# Antibody recognition of a UbiC transcription regulator-associated domain

The target is a UbiC transcription regulator-associated domain-containing protein from Planotetraspora silvatica, and the sequence used may be just one domain of it. The site spans several strands, a short helix and neighbouring loops, with a mixture of aromatic and charged side chains. The binder is an antibody Fv.

Target sequence: MQRENVFWADDDPVQRVTTYIPWTIAKGTGLLKDEVPHQYGIHGVFEDKGHTMKHIREEISARMPRAEETQHLRLPPGVPVIDVWHTSVDQDGQPYEVTRFVMRADMTGLLYDVPVE

Starting Fv: VH: DVQLQESGPSLVKPSQTLSLTCSVTGDSISDDEWSWIRKFPGNRLEYMGYVFDEETEEYNPSLKSRISITRDTSKNQYYLDLNSVTTEDTATYYCANYFLEYWGQGTLVTVSA VL: DIVLTQSPATLSVTPGNSVSLSCRASQSVHIALHWYQQKSHESPRLLIKFAYFRDSGIPSRFSGSGSGTDFTLSINSVETEDFGMYFCQQFDDSPRTFGGGTKLEIK

The two are predicted to dock like this:
Amino acid sequence: MQRENVFWADDDPVQRVTTYIPWTIAKGTGLLKDEVPHQYGIHGVFEDKGHTMKHIREEISARMPRAEETQHLRLPPGVPVIDVWHTSVDQDGQPYEVTRFVMRADMTGLLYDVPVE
Amino acid sequence: DVQLQESGPSLVKPSQTLSLTCSVTGDSISDDEWSWIRKFPGNRLEYMGYVFDEETEEYNPSLKSRISITRDTSKNQYYLDLNSVTTEDTATYYCANYFLEYWGQGTLVTVSA
Amino acid sequence: DIVLTQSPATLSVTPGNSVSLSCRASQSVHIALHWYQQKSHESPRLLIKFAYFRDSGIPSRFSGSGSGTDFTLSINSVETEDFGMYFCQQFDDSPRTFGGGTKLEIK
Repeated sequence: MQRENVFWADDDPVQRVTTYIPWTIAKGTGLLKDEVPHQYGIHGVFEDKGHTMKHIREEISARMPRAEETQHLRLPPGVPVIDVWHTSVDQDGQPYEVTRFVMRADMTGLLYDVPVE
Repeated sequence: DVQLQESGPSLVKPSQTLSLTCSVTGDSISDDEWSWIRKFPGNRLEYMGYVFDEETEEYNPSLKSRISITRDTSKNQYYLDLNSVTTEDTATYYCANYFLEYWGQGTLVTVSA
Repeated sequence: DIVLTQSPATLSVTPGNSVSLSCRASQSVHIALHWYQQKSHESPRLLIKFAYFRDSGIPSRFSGSGSGTDFTLSINSVETEDFGMYFCQQFDDSPRTFGGGTKLEIK
């Protein structure tokens, strides 16, 4: 199953988000519709199915946009995208959700505050 | 447990429409996108497309003028229609969910005069 | 379309030995790559999701690695039930495409 959303900063689309969810998790949920309650969010749906996020993996790359991404994100010529693949891993070490973020590089950035031991 | 079963004719003549049904048991088809895939002689697999509802479907561009994938949630079935077939459409046809986690057994369709 | 090139086309192995199967993409597919097994007279079976993650019920002797353009399916200590066809499949860009397959056969 996949779920796609476009996010806006004012009148500008700034990122496209696609979430890929195994059918065994998605079945019997509202995840296939944009009607998932905001108070639960997509995270709350996974918690109701017994998946608590304990670990994430992100692959981050920069590339020139595809034609449909240029259209959907209203990208000016020469503006690259930041392409992030996020994997959510639960308490048992099982991946339960993968999210792809395609972001306008001219309007977005990534900030990480990572504790060290 | 989810099971998928393809049904339809095993022999179709050139220029006709190939029509297949996928019957899904064990859960509702409303919760996923549903795919058709075919395997040609020589082990080449081709993804044909998927359906979610009448507003959300995607077809392989190589088939776009000939293919239709539809569903009937009341019967828990979805369908493949492939128009104007030729002998090159001879293949084993599979139904599957979006991520191709669950597959039917496959049905061989031969297109010949 | 994104072309997936699998090599070798045929791989002969004695049970108990380990093998690696290659899938190379014509452009980056990031981690949007699945591996499938298809035995004779059976439907394809999902083995590895998103390049790395074994599907439920898949034995630990199967593992996946790689990202971008070069991917590997590894089978440690091949068993007799492992013989058959192996396909990679990408879903990074439309249309989704499959590799040509690797036949794993007994030596």

Heavy- and light-chain residues carry the prefixes H: and L:, target residues carry none, and numbering is sequential along each chain. Every structure and binding outcome here comes from computation, not experiment. Each design is compared with its parent, the best design up to that point.

## Acidic side chains of CDR-H1 and CDR-L3

The first design combines H:D27Q with L:A32I. In the parent, H:D27 lies against W23 and forms a salt bridge with K27, while L:A32 rests on W85. Predicted affinity decreases sharply, and no reliable binding pose emerges. Glutamine gives up the charge that complements K27, and isoleucine may be too bulky beside W85, but the two effects cannot be separated.

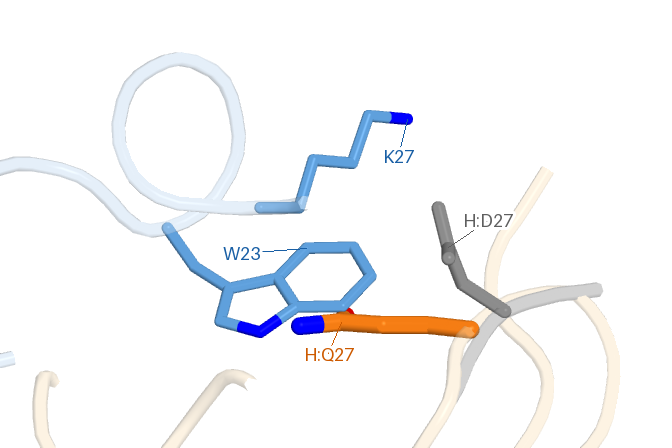
H:D27Q near W23 and K27, laid onto the parent's pose, with the old side chain gray, the new one orange and target residues blue. Each close-up shows one of several predicted models, with close polar atoms joined by dashes; a bond that most other predictions lack is treated as absent in the text.

H:E33Y replaces a CDR-H1 glutamate that touches M1 and hydrogen-bonds to the backbone of Q2. This mutation alone brings a large decrease in predicted affinity. The model cannot place the Fv with confidence, which suggests that a bulky, neutral ring is a poor substitute for a flexible carboxylate here.

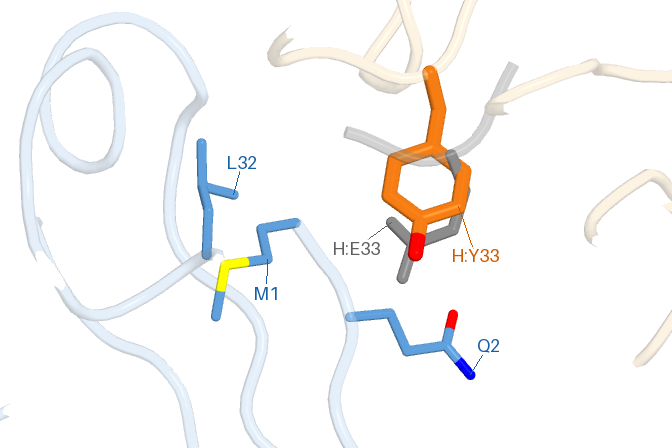
H:E33Y with target residues M1, Q2 and L32.

In CDR-L3, L:D92W alters an aspartate that pairs with R66 and R100 through both salt bridges and backbone hydrogen bonds. Predicted affinity decreases steeply, again without a dependable pose. Tryptophan probably leaves the arginines without their counter-charge and may also crowd them.

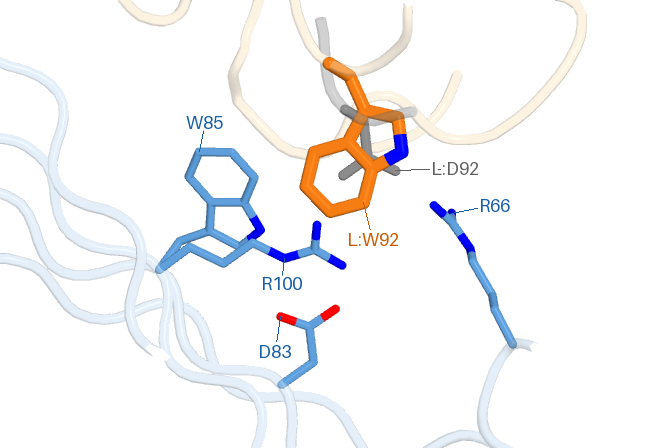
L:D92W with target residues R66, D83, W85 and R100.

## The surface around Y20 and W23

H:F99G and H:E101V both fall in CDR-H3, where H:F99 covers Y20 and I21 and H:E101 hydrogen-bonds to the backbone of W23. The pair decreases predicted affinity and leaves the pose uncertain. Glycine removes a hydrophobic surface and valine cannot make a side-chain hydrogen bond, so either could be responsible.

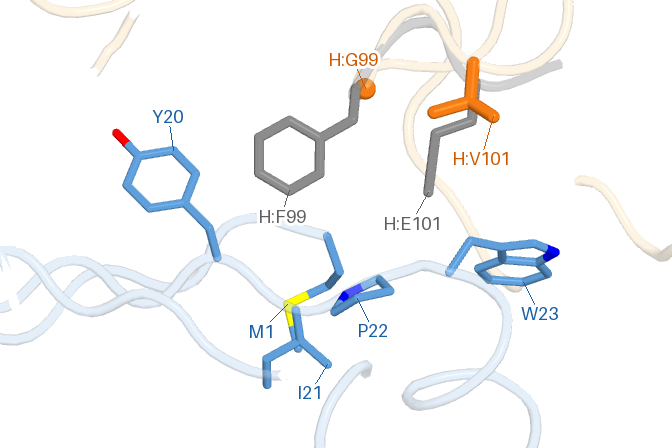
H:F99G and H:E101V with target residues M1, Y20, I21, P22 and W23.

The next design pairs H:D27E, at the salt bridge to K27, with H:D32T, whose aspartate touches M1 and W23 and hydrogen-bonds to the M1 backbone. Predicted affinity is essentially unchanged, and the parent stays. H:E27 preserves the salt bridge and the W23 contact, while H:T32 touches only W23. An acid of either length appears to serve at heavy position 27.

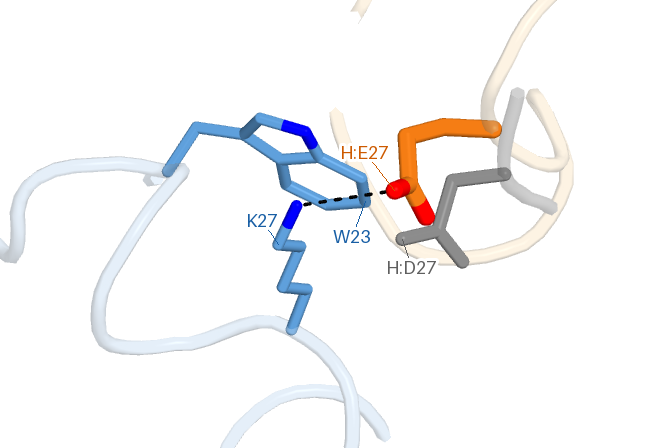
H:D27E with target residues W23 and K27.

H:D32G removes that aspartate's side chain, which lies against M1 and W23, altogether. Again, predicted affinity holds about level. The glycine only grazes W23, but H:D27 gains a hydrogen bond to W23, H:D31 reaches L32 and L:F91 meets W85. Either the aspartate contributes little or these adjustments compensate for it.

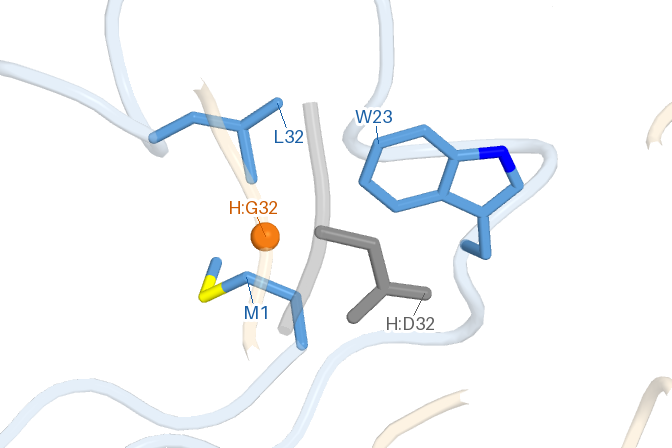
H:D32G with target residues M1, W23 and L32.

H:F99I and L:F50I exchange two phenylalanines for isoleucine. The first contacts Y20 and I21, and the second, in CDR-L2, contacts Y20, W85 and V98. A large decrease in predicted affinity follows, with no trustworthy pose. Isoleucine is hydrophobic, but its branch close to the backbone may fit poorly at one or both positions.

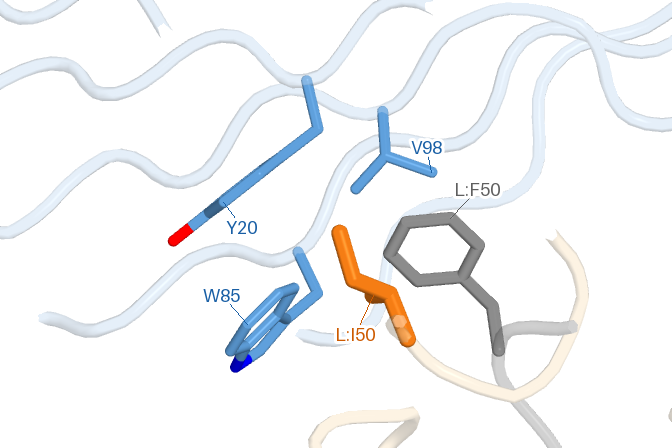
L:F50I with target residues Y20, W85 and V98.

## Both flanks of the site: R57 and W85, R3 and K27

L:Y52N shortens a CDR-L2 residue that leans on R57 and hydrogen-bonds to it. Predicted affinity increases, and this design becomes the parent. Asparagine keeps the hydrogen bond without the ring. Nearby, L:K49 gains contact with P95 and L:F53 with V89, although L:F50 leaves Y20. The smaller side chain may let the loop settle closer to the target.

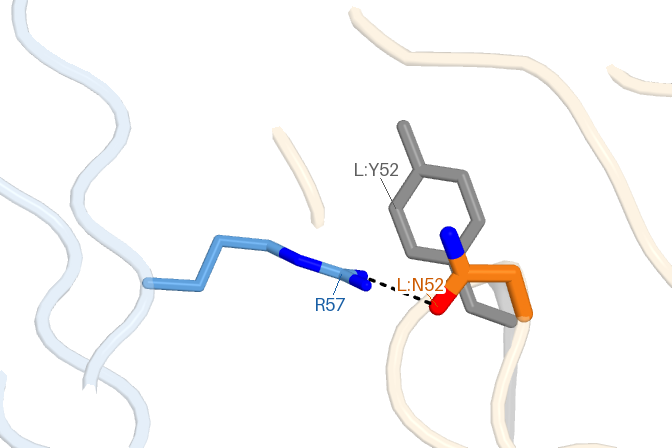
L:Y52N with target residue R57.

H:D31E and H:D32E lengthen adjacent acids by a methylene each. In the parent, H:D31 touches K27 and L32 and hydrogen-bonds to the G28 backbone, while H:D32 engages M1 and W23. Predicted affinity increases greatly, and both mutations are carried forward. H:E31 now lies against W23 and G28, hydrogen-bonds to the backbones of G28 and G30, and uses its own backbone to bind R3. H:E32 repeats the aspartate's contacts. Extra reach at heavy position 31 is a plausible explanation, although neither mutation is tested alone.

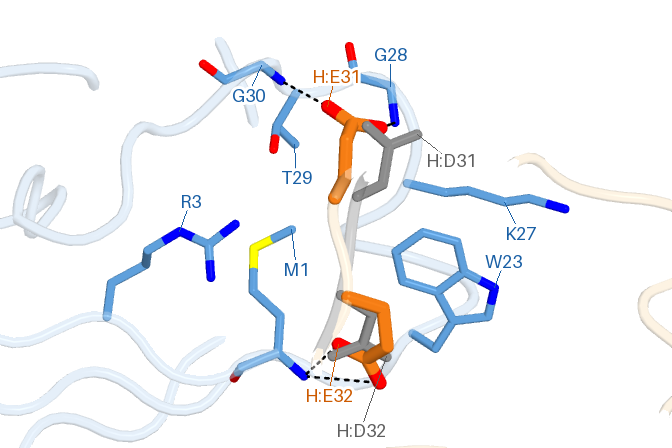
H:D31E and H:D32E with target residues M1, R3, W23, K27, G28, T29 and G30.

H:F99L changes the ring resting on Y20, and L:I31P changes a CDR-L1 residue resting on W85. Together they increase predicted affinity and form the new parent. Both contacts survive, and H:Y98 gains a hydrogen bond to Q2. L:H30 moves from S61, D83 and W85 to hydrogen-bond with E59. Proline may favor a useful loop shape, and leucine shows that heavy position 99 need not be aromatic, but the credit cannot be divided.

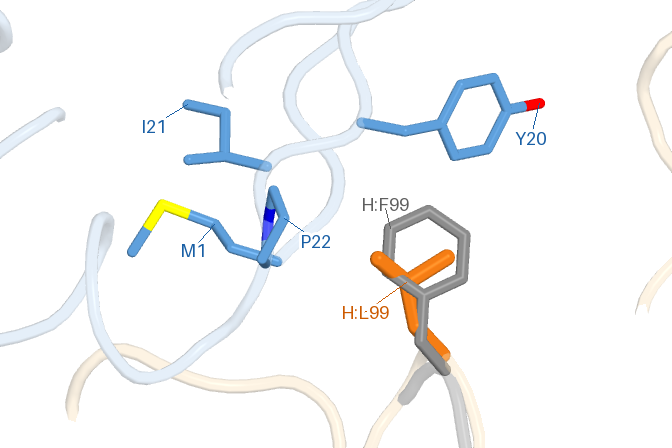
H:F99L with target residues M1, Y20, I21 and P22.

H:D27T comes with L:P31L. The aspartate hydrogen-bonds to W23 and pairs with K27, and the proline sits on W85. Here predicted affinity decreases strongly. Threonine still touches W23 but loses the hydrogen bond and salt bridge, while leucine lies against E59 instead of W85. H:E33 also loses a salt bridge to K33. As with H:D27Q, removing the charge accompanies a large loss, though a second mutation clouds both cases.

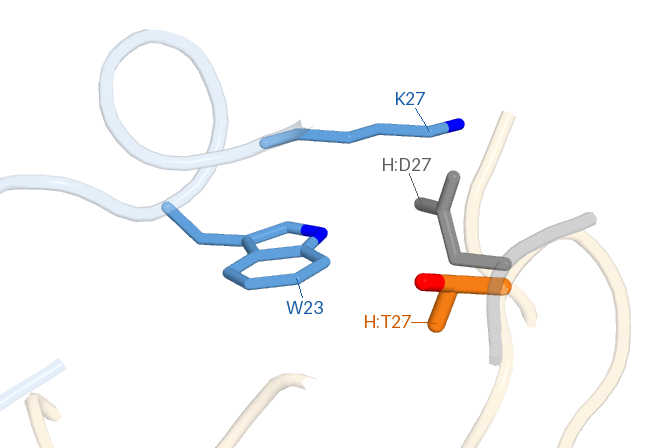
H:D27T with target residues W23 and K27.

H:S28G and L:D55N involve a serine that only brushes W23 and an aspartate with no lasting target contact. There is no appreciable change in predicted affinity, and the parent is retained. The replacements remain just as peripheral, which probably explains the tolerance, although H:Y98 loses its hydrogen bond to Q2.

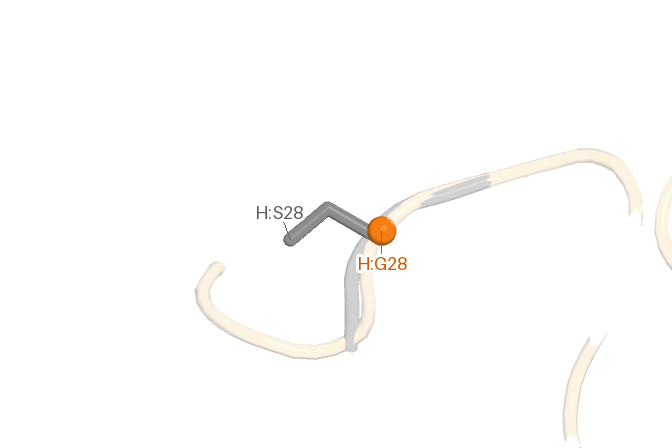
H:S28G, with no target residue close enough to be drawn.

## Aromatic side chains across both chains

H:F52Y adds a hydroxyl to a CDR-H2 ring lying against R3 and K33, and H:Y102E replaces a ring that covers W23 and T24. Predicted affinity decreases. H:Y52 keeps only K33, and H:E102 makes no steady contact. The hydrogen bonds from H:D27 to W23 and from H:Y98 to Q2 also disappear. Uncovering the helix is a likely cost, though the added hydroxyl may contribute.

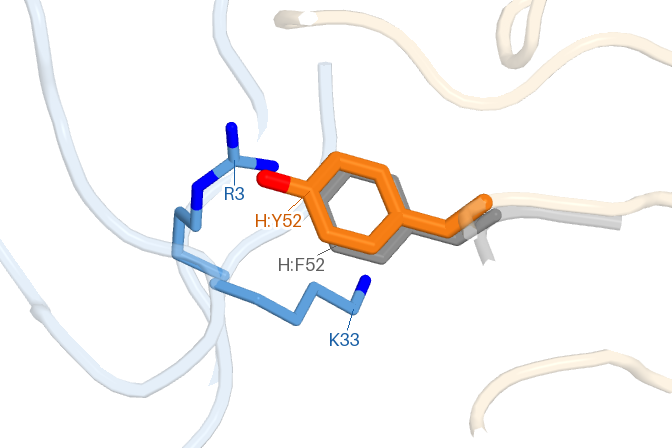
H:F52Y with target residues R3 and K33.

H:Y98G is combined with L:K49A. The tyrosine contacts M1, Q2 and Y20 and hydrogen-bonds to Q2, while the framework lysine hydrogen-bonds to Q94 and lies along P95. The result is a large decrease in predicted affinity. Neither small replacement holds a target contact, and H:E31 and H:E32 lose their hydrogen bonds to the target backbone. Removing these long side chains seems to loosen the interface beyond their own positions.

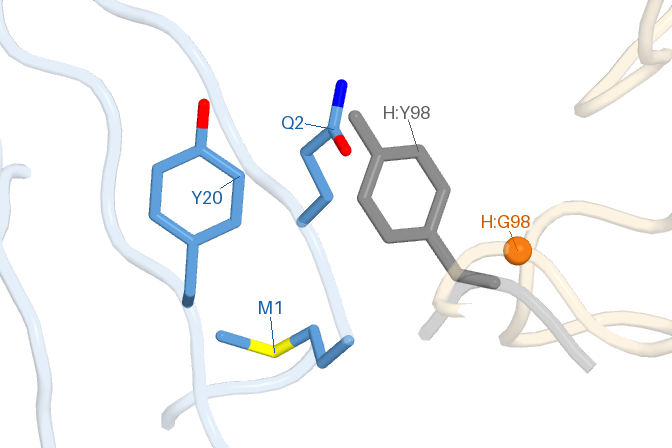
H:Y98G with target residues M1, Q2 and Y20.

H:E33N and L:F53W act on opposite sides of the site. In this parent, H:E33 forms salt bridges with R3 and K33 and binds the Q2 backbone, and L:F53 contacts R57, T87, V89 and P95. For this pair, predicted affinity decreases. Asparagine retains the backbone hydrogen bond but neither salt bridge, and tryptophan shifts to P22, P95 and Y96. Lost charge pairing would agree with H:E33Y, but the displaced ring could matter too.

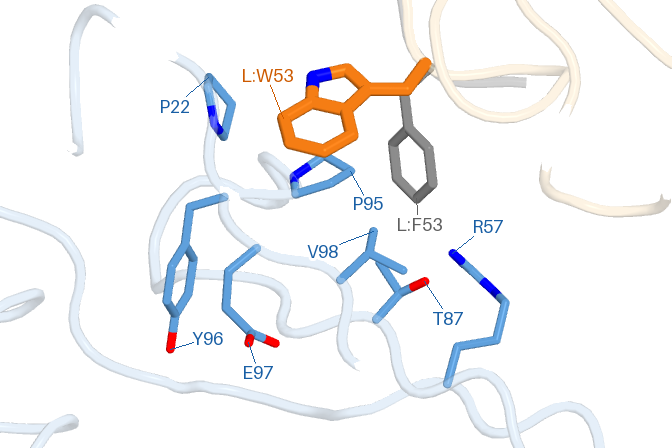
L:F53W with target residues P22, R57, T87, P95, Y96, E97 and V98.

## The whole interface

The best design overall carries H:D31E, H:D32E, H:F99L, L:I31P and L:Y52N. Its predicted affinity is far higher than that of the starting Fv, and its interface is modelled with confidence.

Final Fv: VH: DVQLQESGPSLVKPSQTLSLTCSVTGDSISEEEWSWIRKFPGNRLEYMGYVFDEETEEYNPSLKSRISITRDTSKNQYYLDLNSVTTEDTATYYCANYLLEYWGQGTLVTVSA VL: DIVLTQSPATLSVTPGNSVSLSCRASQSVHPALHWYQQKSHESPRLLIKFANFRDSGIPSRFSGSGSGTDFTLSINSVETEDFGMYFCQQFDDSPRTFGGGTKLEIK

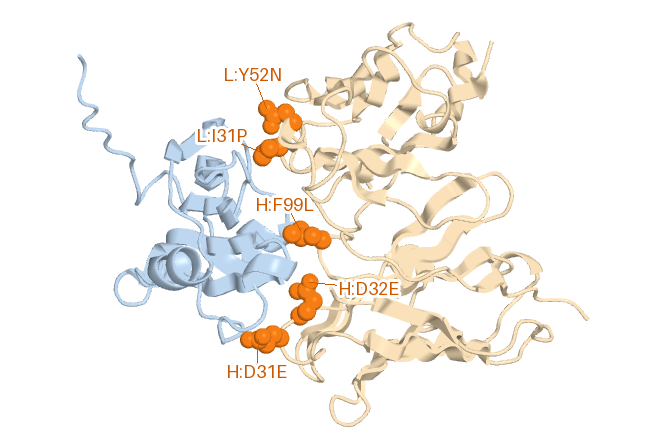
The final complex, with the target pale blue, the binder pale orange and the side chains that differ from the start shown as orange spheres.

The predictions favor acids facing the target's basic residues: L:D92 at R66 and R100, H:E33 at R3 and K33, and aspartate or glutamate at heavy position 27 for K27. They also favor the H:E31 and H:E32 pair, which binds exposed target backbone, although heavy position 32 accepts smaller residues in the starting Fv. A compact hydrogen-bonding side chain, L:N52, suits R57.

Between these polar contacts, the best-predicted arrangement places H:Y98, H:L99 and L:F50 on Y20, H:Y102 on W23, L:P31 and L:A32 on W85, and L:F53 and L:K49 on P95. Much of the support for these choices comes from paired mutations, so their individual weights remain uncertain.

The clearest thing to avoid is a bulky aromatic in place of H:E33 or L:D92. More tentatively, the predictions argue against neutralizing H:D27, cutting H:Y98 or H:F99 back to glycine, and enlarging the side chains that rest on W85.